User: The target is a ketosteroid isomerase-like protein from Bacteroidota, and the binder is a nanobody. What is the site like?

Target sequence: MSNREILEKANEAFSRGDYEGFLTYCTEDTKWTYVGDRILDGKDKVREYLANAYDESTFQINRYVESGDDLVAIGSIQLKDDRGKIVNYAFCDVWKFRDGKMAELNAFVIKN

Starting nanobody: EVQLVESGGRLVRTGGSLRLSCAASGFLFSRYGMGWFRQAPGKEREVVAAINNNGSSTWHADFVKGRFTISRDNAKNTVYLQMNSLKPEDTAVYYCAAYRRIGIHLSHKYWGQGTQVTVSS

In silico complex, binder last:
Amino acid sequence: MSNREILEKANEAFSRGDYEGFLTYCTEDTKWTYVGDRILDGKDKVREYLANAYDESTFQINRYVESGDDLVAIGSIQLKDDRGKIVNYAFCDVWKFRDGKMAELNAFVIKN
Amino acid sequence: EVQLVESGGRLVRTGGSLRLSCAASGFLFSRYGMGWFRQAPGKEREVVAAINNNGSSTWHADFVKGRFTISRDNAKNTVYLQMNSLKPEDTAVYYCAAYRRIGIHLSHKYWGQGTQVTVSS
Repeated sequence: MSNREILEKANEAFSRGDYEGFLTYCTEDTKWTYVGDRILDGKDKVREYLANAYDESTFQINRYVESGDDLVAIGSIQLKDDRGKIVNYAFCDVWKFRDGKMAELNAFVIKN
Repeated sequence: EVQLVESGGRLVRTGGSLRLSCAASGFLFSRYGMGWFRQAPGKEREVVAAINNNGSSTWHADFVKGRFTISRDNAKNTVYLQMNSLKPEDTAVYYCAAYRRIGIHLSHKYWGQGTQVTVSS
């Protein structure tokens, strides 16, 4: 599988609430950096994070940029706010793969 | 109107303890994760601890190494930070924030105004 196909499979698991299935596509030392916020160092930290409160949302990946072990997914997120109004976000996720697994994420999220 | 109001910051000696509180109003507190952040003079703001909406999962930064404990009381719309074994490097303004996870991302939707903690040698 290509790195894009791996990410798509992981996102399919995520979309049905199968977070352990998503994590099977990550390296044990996966490191997620939320730029300007926190770093999740290791799969256990990511697992704890994914148990956090969440907004039901939809997202689309509009564009991929692939180069070697790097895969950038660029897209948008829609969610309803506390008043039921749709709020839009843009994201840029820079993934680095190692041995067919997601080893690093650098995530940028901006409210439109 | 949404408000997050921190309290409990004061001057304490090295090795002392302090409990910070953050009272929330104007939103459905039990649907939000909560976090504590700090910013020391001349440094960037950094996350200290986070707790999910029902308190079943917590995260603490390595630099607090079991010295700090985040907790929440949803009946009182309040999040706490118990700070033990305080060091001078813990001197900072401490902020609470309310967040929601959005897919694999998050958004800190609401921020408090901060409370000053000063740890003297």

Reply: The site spans strands, helices and loops, mixing aromatic and aliphatic side chains with charged ones. All structures and outcomes here are computed predictions, not experimental measurements. Residues are numbered sequentially along each chain, not by an antibody scheme. Each variant edits the nanobody and is compared with the working design, the best one so far.

User: What does p.Leu106Asp do in CDR3?

Reply: Its predicted effect is negative, so Leu106 stays. The edit replaces a hydrophobic side chain with a short acidic one, but neither the start nor this variant has a reliable placement on the target, so contacts cannot explain the result.

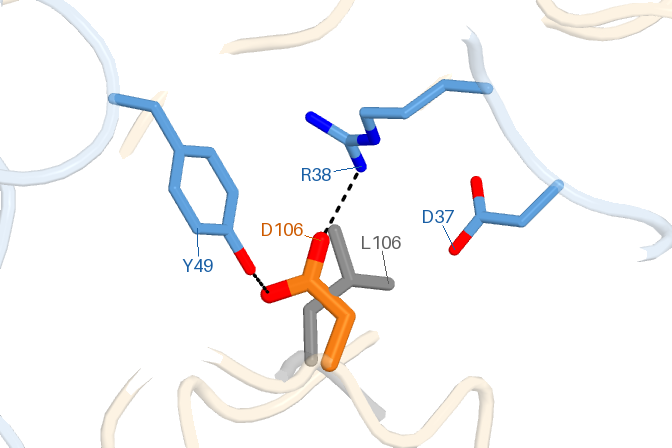
Close-up of p.Leu106Asp, with the old side chain gray, the new one orange, and target Asp37, Arg38 and Tyr49 blue. Only one of the repeated predictions is pictured each time, with dashes for its possible hydrogen bonds; the text goes by what most predictions agree on, which may be fewer bonds.

User: And p.His108Tyr, in the same loop?

Reply: The predicted effect is positive, and Tyr108 enters the working design. The complex now has a credible pose, in which the tyrosine rests against target Asp37 and hydrogen-bonds to it and to target Arg38. Its hydroxyl may help anchor the loop at this charged patch, though there are no dependable histidine contacts to compare.

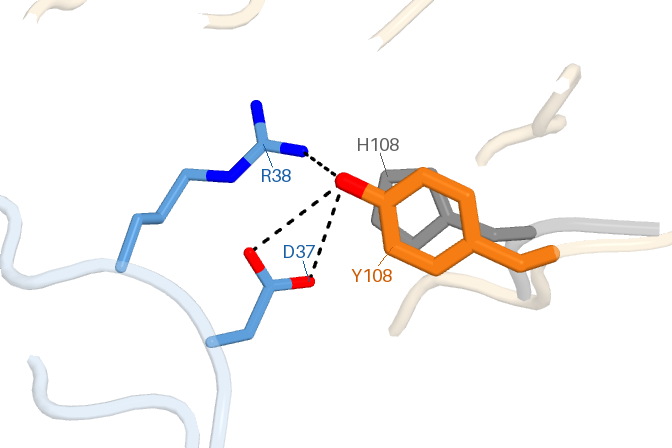
The p.His108Tyr edit is shown with target Asp37 and Arg38.

User: What about its neighbour, p.Ser107Val?

Reply: This has a positive predicted effect and is carried forward. Serine touches and hydrogen-bonds to target Tyr89, while valine keeps only the packing. A nonpolar side chain may suit that aromatic surface better. Other contacts shift too: binder Asn52 gains a hydrogen bond to the target's own Asn52, while some contacts with target Ala53 and Tyr54 disappear.

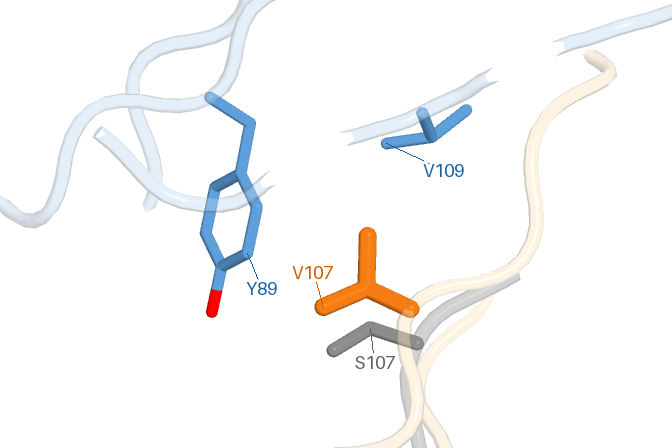
Target Tyr89 and Val109 appear beside p.Ser107Val.

User: How does p.Tyr110Arg fare, at the end of CDR3?

Reply: It comes out negative in the prediction, and Tyr110 is retained. The tyrosine only grazes target Asp82, and arginine, despite its complementary charge, finds no lasting partner. The hydrogen bond between binder Asn52 and target Asn52 also goes. Putting a base near an acid does not guarantee a salt bridge.

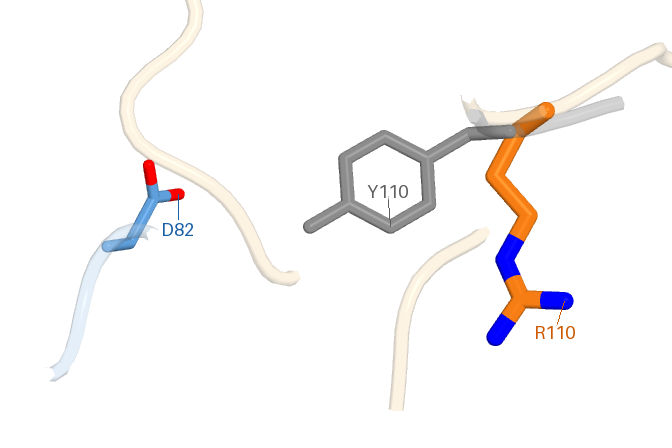
The p.Tyr110Arg edit is drawn with target Asp82.

User: What happens with p.Arg101Gly, earlier in CDR3?

Reply: The predicted effect is negative, so the working design keeps Arg101. Arginine lies against target Tyr49, Leu50, Asn52 and Tyr54 and hydrogen-bonds to the backbone of that stretch. Glycine offers just a backbone hydrogen bond to target Asp55. New contacts elsewhere, including a salt bridge from binder Asp62 to target Lys45, apparently cannot replace the long side chain, and glycine may also loosen the loop.

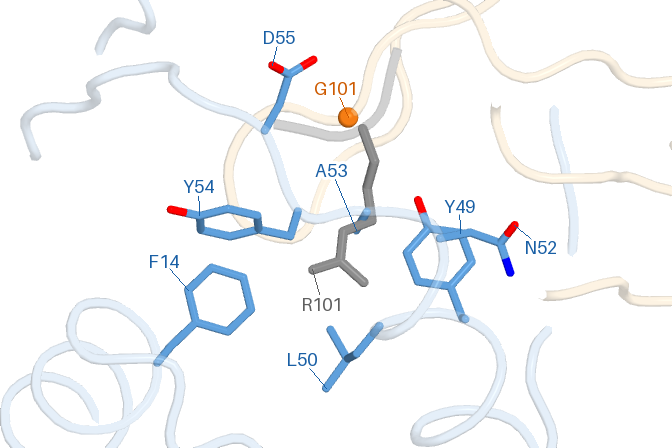
This view shows p.Arg101Gly with target residues including Tyr49, Leu50, Asn52, Tyr54 and Asp55.

User: And p.Lys109Leu, also in CDR3?

Reply: Here the predicted effect is strongly positive, and Leu109 joins the working design. Lysine leans on target Asp81 without forming a salt bridge. Leucine keeps that contact and adds target Leu79, suggesting that hydrophobic packing is worth more here than charge. Elsewhere, binder Phe27 reaches target Asp82, and binder Tyr108 loses its hydrogen bond to target Arg38 but bonds through its backbone to target Tyr89.

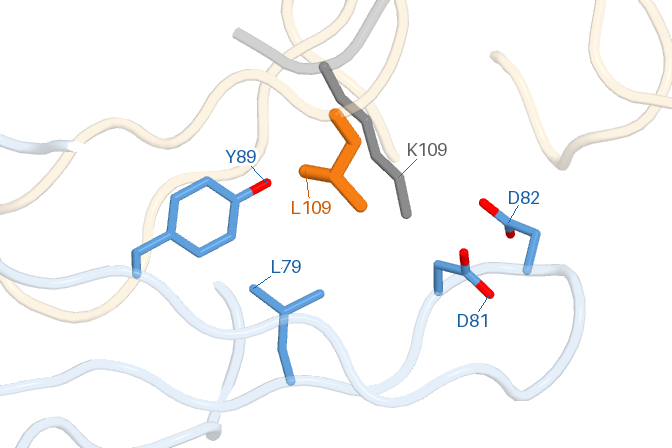
The p.Lys109Leu edit is shown among target Leu79, Asp81, Asp82 and Tyr89.

User: What comes of p.Gly103Tyr, in the middle of CDR3?

Reply: A negative effect is predicted, and Gly103 stays. Glycine only skims the surface around target Phe14 and Phe59. Tyrosine presses against both, as well as target Phe91, and hydrogen-bonds to target Asn11. However, binder Trp59, Tyr99 and Arg101 lose hydrogen bonds to target Ile39, Arg38 and Tyr49, respectively. Accommodating the rigid ring may disturb the rest of the interface.

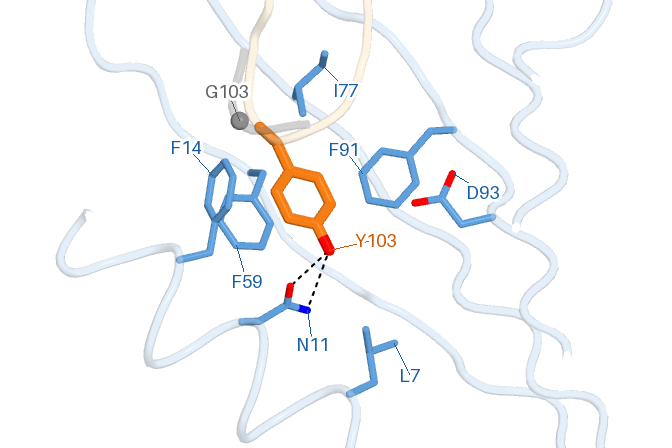
Target residues including Asn11, Phe14, Phe59 and Phe91 are drawn around p.Gly103Tyr.

User: In CDR1, what does p.Tyr32Phe do?

Reply: Its predicted effect is neutral, so it is not adopted. Removing the hydroxyl removes a hydrogen bond to target Asp82, while the ring still rests on that residue. The bond appears dispensable, perhaps because water can satisfy the acid instead.

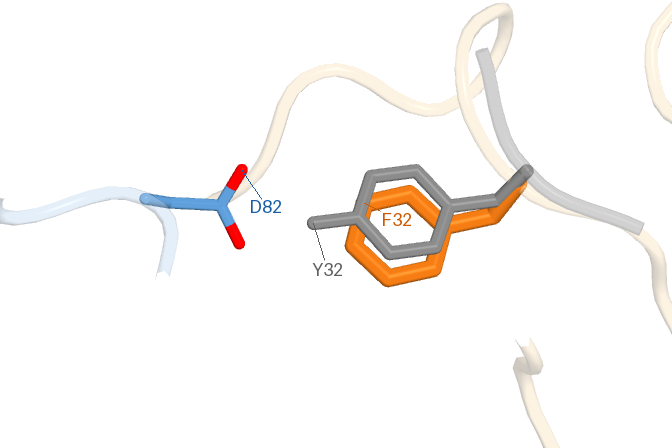
The p.Tyr32Phe edit appears with target Asp82.

User: How about p.His105Asn in CDR3?

Reply: The prediction is essentially unchanged, and His105 remains. Histidine sits against target Ile77, Phe91, Asp93 and Val109, with a hydrogen bond to the aspartate. The smaller asparagine preserves that bond and the valine contact. Added packing by binder Ile102 and Ile104 may offset what is lost.

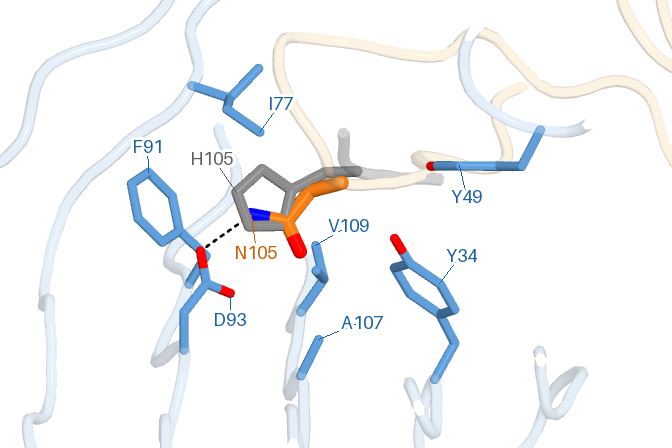
This close-up shows p.His105Asn with target residues including Ile77, Phe91, Asp93 and Val109.

User: What does p.Gly103Lys give?

Reply: It gives a neutral predicted effect and is left out. Lysine turns glycine's glancing contacts with target Phe14 and Phe59 into fuller packing, but binder Ile104 loses its contact with target Phe14, so the changes may cancel. A flexible chain is perhaps easier to accommodate here than tyrosine's ring.

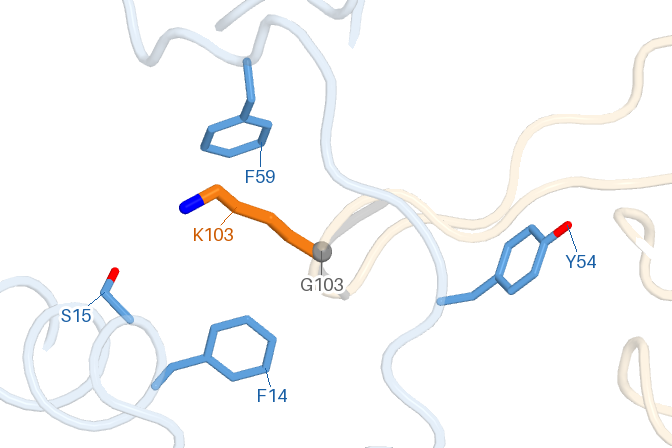
The p.Gly103Lys edit is drawn with target Phe14, Ser15, Tyr54 and Phe59.

User: And p.Tyr108Ile?

Reply: The predicted effect is strongly negative, so Tyr108 stays. Isoleucine retains the backbone hydrogen bond to target Tyr89 but neither packs against target Asp37 nor bonds to it. Binder Asn52, Trp59 and Tyr99 lose hydrogen bonds as well. A branched, nonpolar side chain has nothing to offer a carboxylate, and losing that anchor may unsettle the surrounding interface.

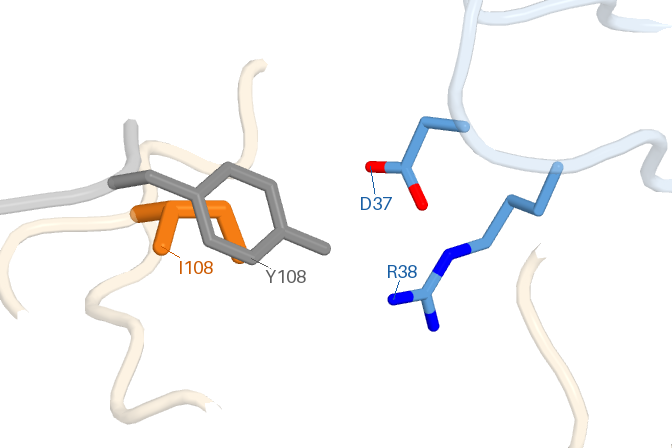
Target Asp37 and Arg38 are shown beside p.Tyr108Ile.

User: What about p.Leu106Glu?

Reply: This variant's predicted effect is negative, and Leu106 is kept. Leucine nestles against target Tyr34, Arg38 and Tyr49. Glutamate still touches target Tyr49 and forms a salt bridge with target Arg38, but it brings its charge close to target Asp37, and binder Tyr99 and Arg101 lose contacts. Repulsion and lost packing probably outweigh the bridge, which would also fit the aspartate result at this position.

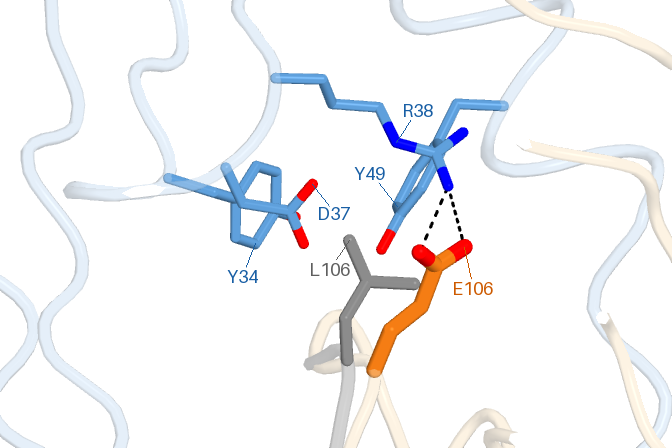
The p.Leu106Glu edit is shown among target Tyr34, Asp37, Arg38 and Tyr49.

User: How does p.Phe27Ser fare in CDR1?

Reply: It is predicted to be neutral, leaving Phe27 in place. The ring's contact with target Asp82 disappears, and serine makes no consistent contact. Binder Leu28 takes over against that aspartate, and binder Glu1 pairs with target Arg83. These gains may balance this loss and others at binder Tyr99, Leu109 and Tyr110.

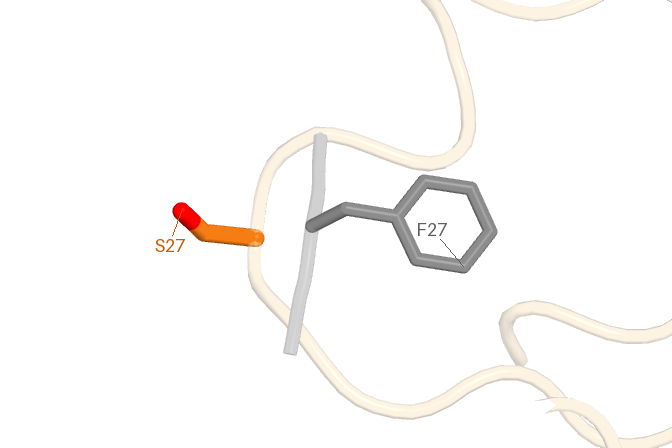
The p.Phe27Ser edit is shown with the old binder overlaid on the new pose and no target residue near enough to draw.

User: And p.Asn52Asp in the binder's CDR2?

Reply: The predicted effect is neutral, and the asparagine stays. It packs against and hydrogen-bonds to target Asn52, whereas aspartate merely brushes that residue. This contact seems to contribute little, so its loss alone is unlikely to explain the negative variants in which it also breaks.

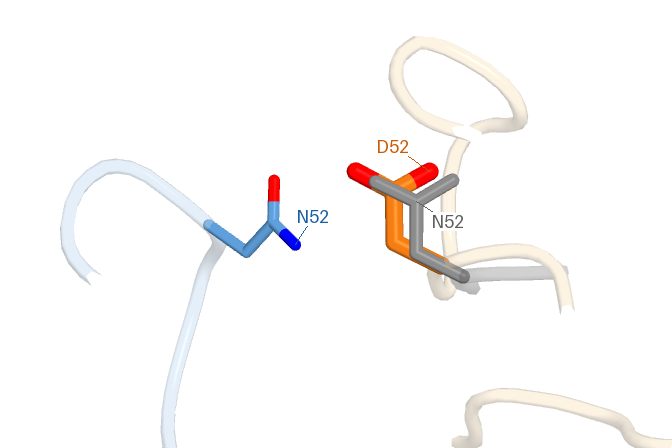
The binder edit p.Asn52Asp is drawn with the target's Asn52.

User: What does p.Ile102Thr do in CDR3?

Reply: The prediction hardly moves, so Ile102 is retained. Isoleucine lies across target Asp55, Ser57, Ile77 and Leu79. Threonine exchanges that packing for a hydrogen bond to target Ser57, while binder Arg100 gains a salt bridge to target Asp82. This partly polar, partly hydrophobic surface seems to accept either chemistry.

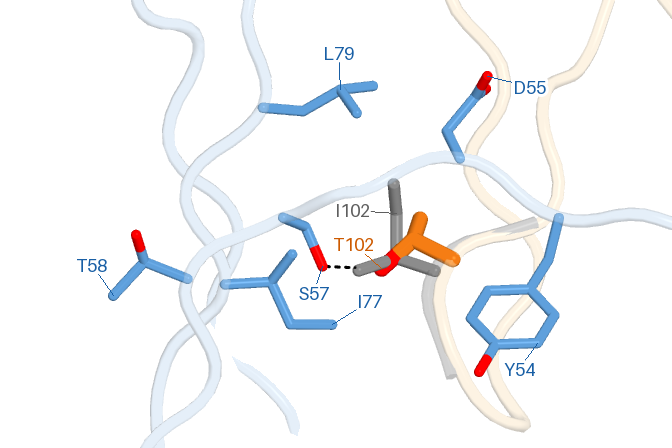
Target residues including Asp55, Ser57, Ile77 and Leu79 accompany p.Ile102Thr.

User: And p.Ile102Val at the same position?

Reply: Its predicted effect is neutral too, and the working design is unchanged. Valine, one carbon smaller, keeps target Ser57 and Ile77 but lets go of target Asp55 and Leu79. Together with threonine, it suggests that isoleucine's full bulk is not needed.

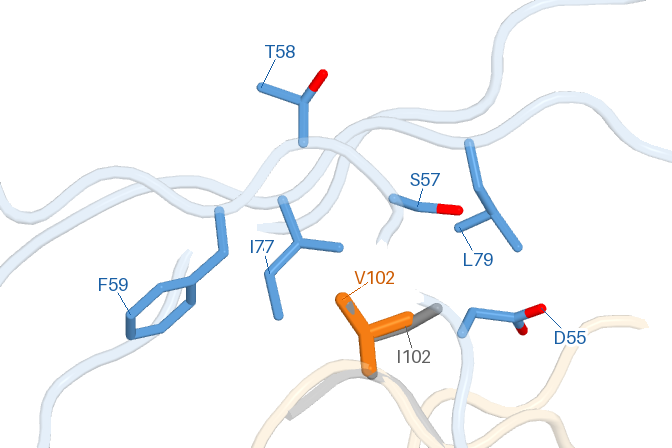
This view shows p.Ile102Val with target residues including Ser57, Ile77 and Leu79.

User: What happens with p.Tyr108Asn?

Reply: A neutral effect is predicted, so Tyr108 remains. Asparagine loses the ring's packing but still hydrogen-bonds to target Asp37, and binder Phe37 and Leu106 now pack against that aspartate. Set beside isoleucine, this suggests that the hydrogen bond matters more than the ring. The starting histidine is also polar, so geometry presumably counts as well.

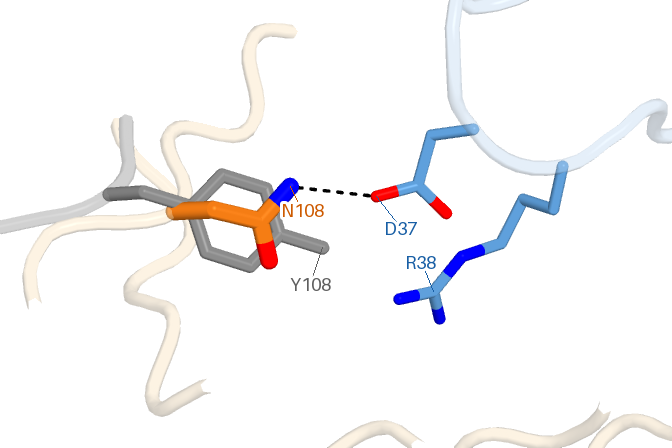
The p.Tyr108Asn edit appears beside target Asp37 and Arg38.

User: How about p.His105Leu?

Reply: The predicted effect is neutral, and the edit is not carried forward. Leucine keeps histidine's packing against target Ile77, Phe91 and Val109 but gives up the hydrogen bond to target Asp93. Asparagine makes roughly the opposite trade, so either kind of interaction appears sufficient here.

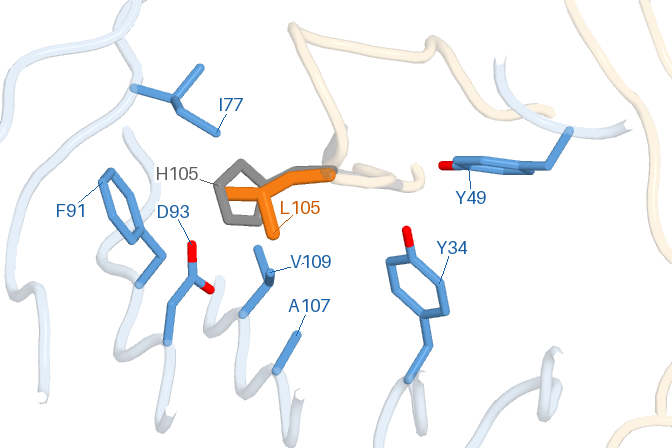
Target residues including Ile77, Phe91, Asp93 and Val109 are drawn around p.His105Leu.

User: What does p.Val107Leu do?

Reply: It comes out neutral in the prediction, and Val107 stays. Valine contacts target Tyr89, and leucine extends to target Ile77, Leu79 and Val109 as well, while binder Tyr99 loses its hydrogen bond to target Arg38. Nonpolar character seems useful here, but extra size brings no clear gain.

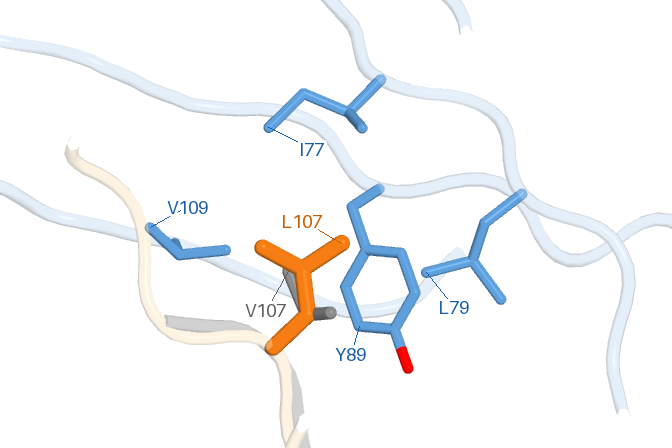
The p.Val107Leu edit is shown with target Ile77, Leu79, Tyr89 and Val109.

User: Which design ranks highest overall?

Reply: It is the one carrying p.Ser107Val/p.His108Tyr/p.Lys109Leu. Relative to the start, the predicted effect is strongly positive, and the interface is modelled with confidence.

Its sequence: EVQLVESGGRLVRTGGSLRLSCAASGFLFSRYGMGWFRQAPGKEREVVAAINNNGSSTWHADFVKGRFTISRDNAKNTVYLQMNSLKPEDTAVYYCAAYRRIGIHLVYLYWGQGTQVTVSS

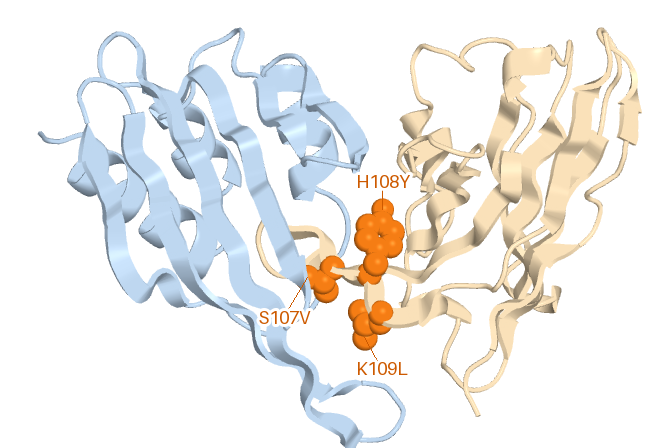
The whole complex is shown with the target pale blue, the binder pale orange, and the side chains of p.Ser107Val/p.His108Tyr/p.Lys109Leu as orange spheres.

User: So what does this target want from a binder?

Reply: The predictions favor an interface carried by CDR3. At binder position 108, they favor a side chain that hydrogen-bonds to target Asp37, as tyrosine and asparagine do. Its neighbours do best when nonpolar: valine or leucine at 107 against target Tyr89, and leucine at 109 against target Leu79. Binder Arg101 is favored along the target backbone from Tyr49 to Asn52, and binder Leu106 against target Tyr34 and Tyr49. Binder Ile104 sits among target Phe14, Trp32 and Trp95, though no variant tests it.

Binder positions 27, 32, 52, 102 and 105 tolerate the edits tried, and 103 accepts glycine or lysine. The predictions disfavor an acid at 106, isoleucine at 108, glycine at 101, tyrosine at 103 and arginine at 110. A new salt bridge or extra packing at one position is not enough if it costs the contacts that hold the rest of the binder in place.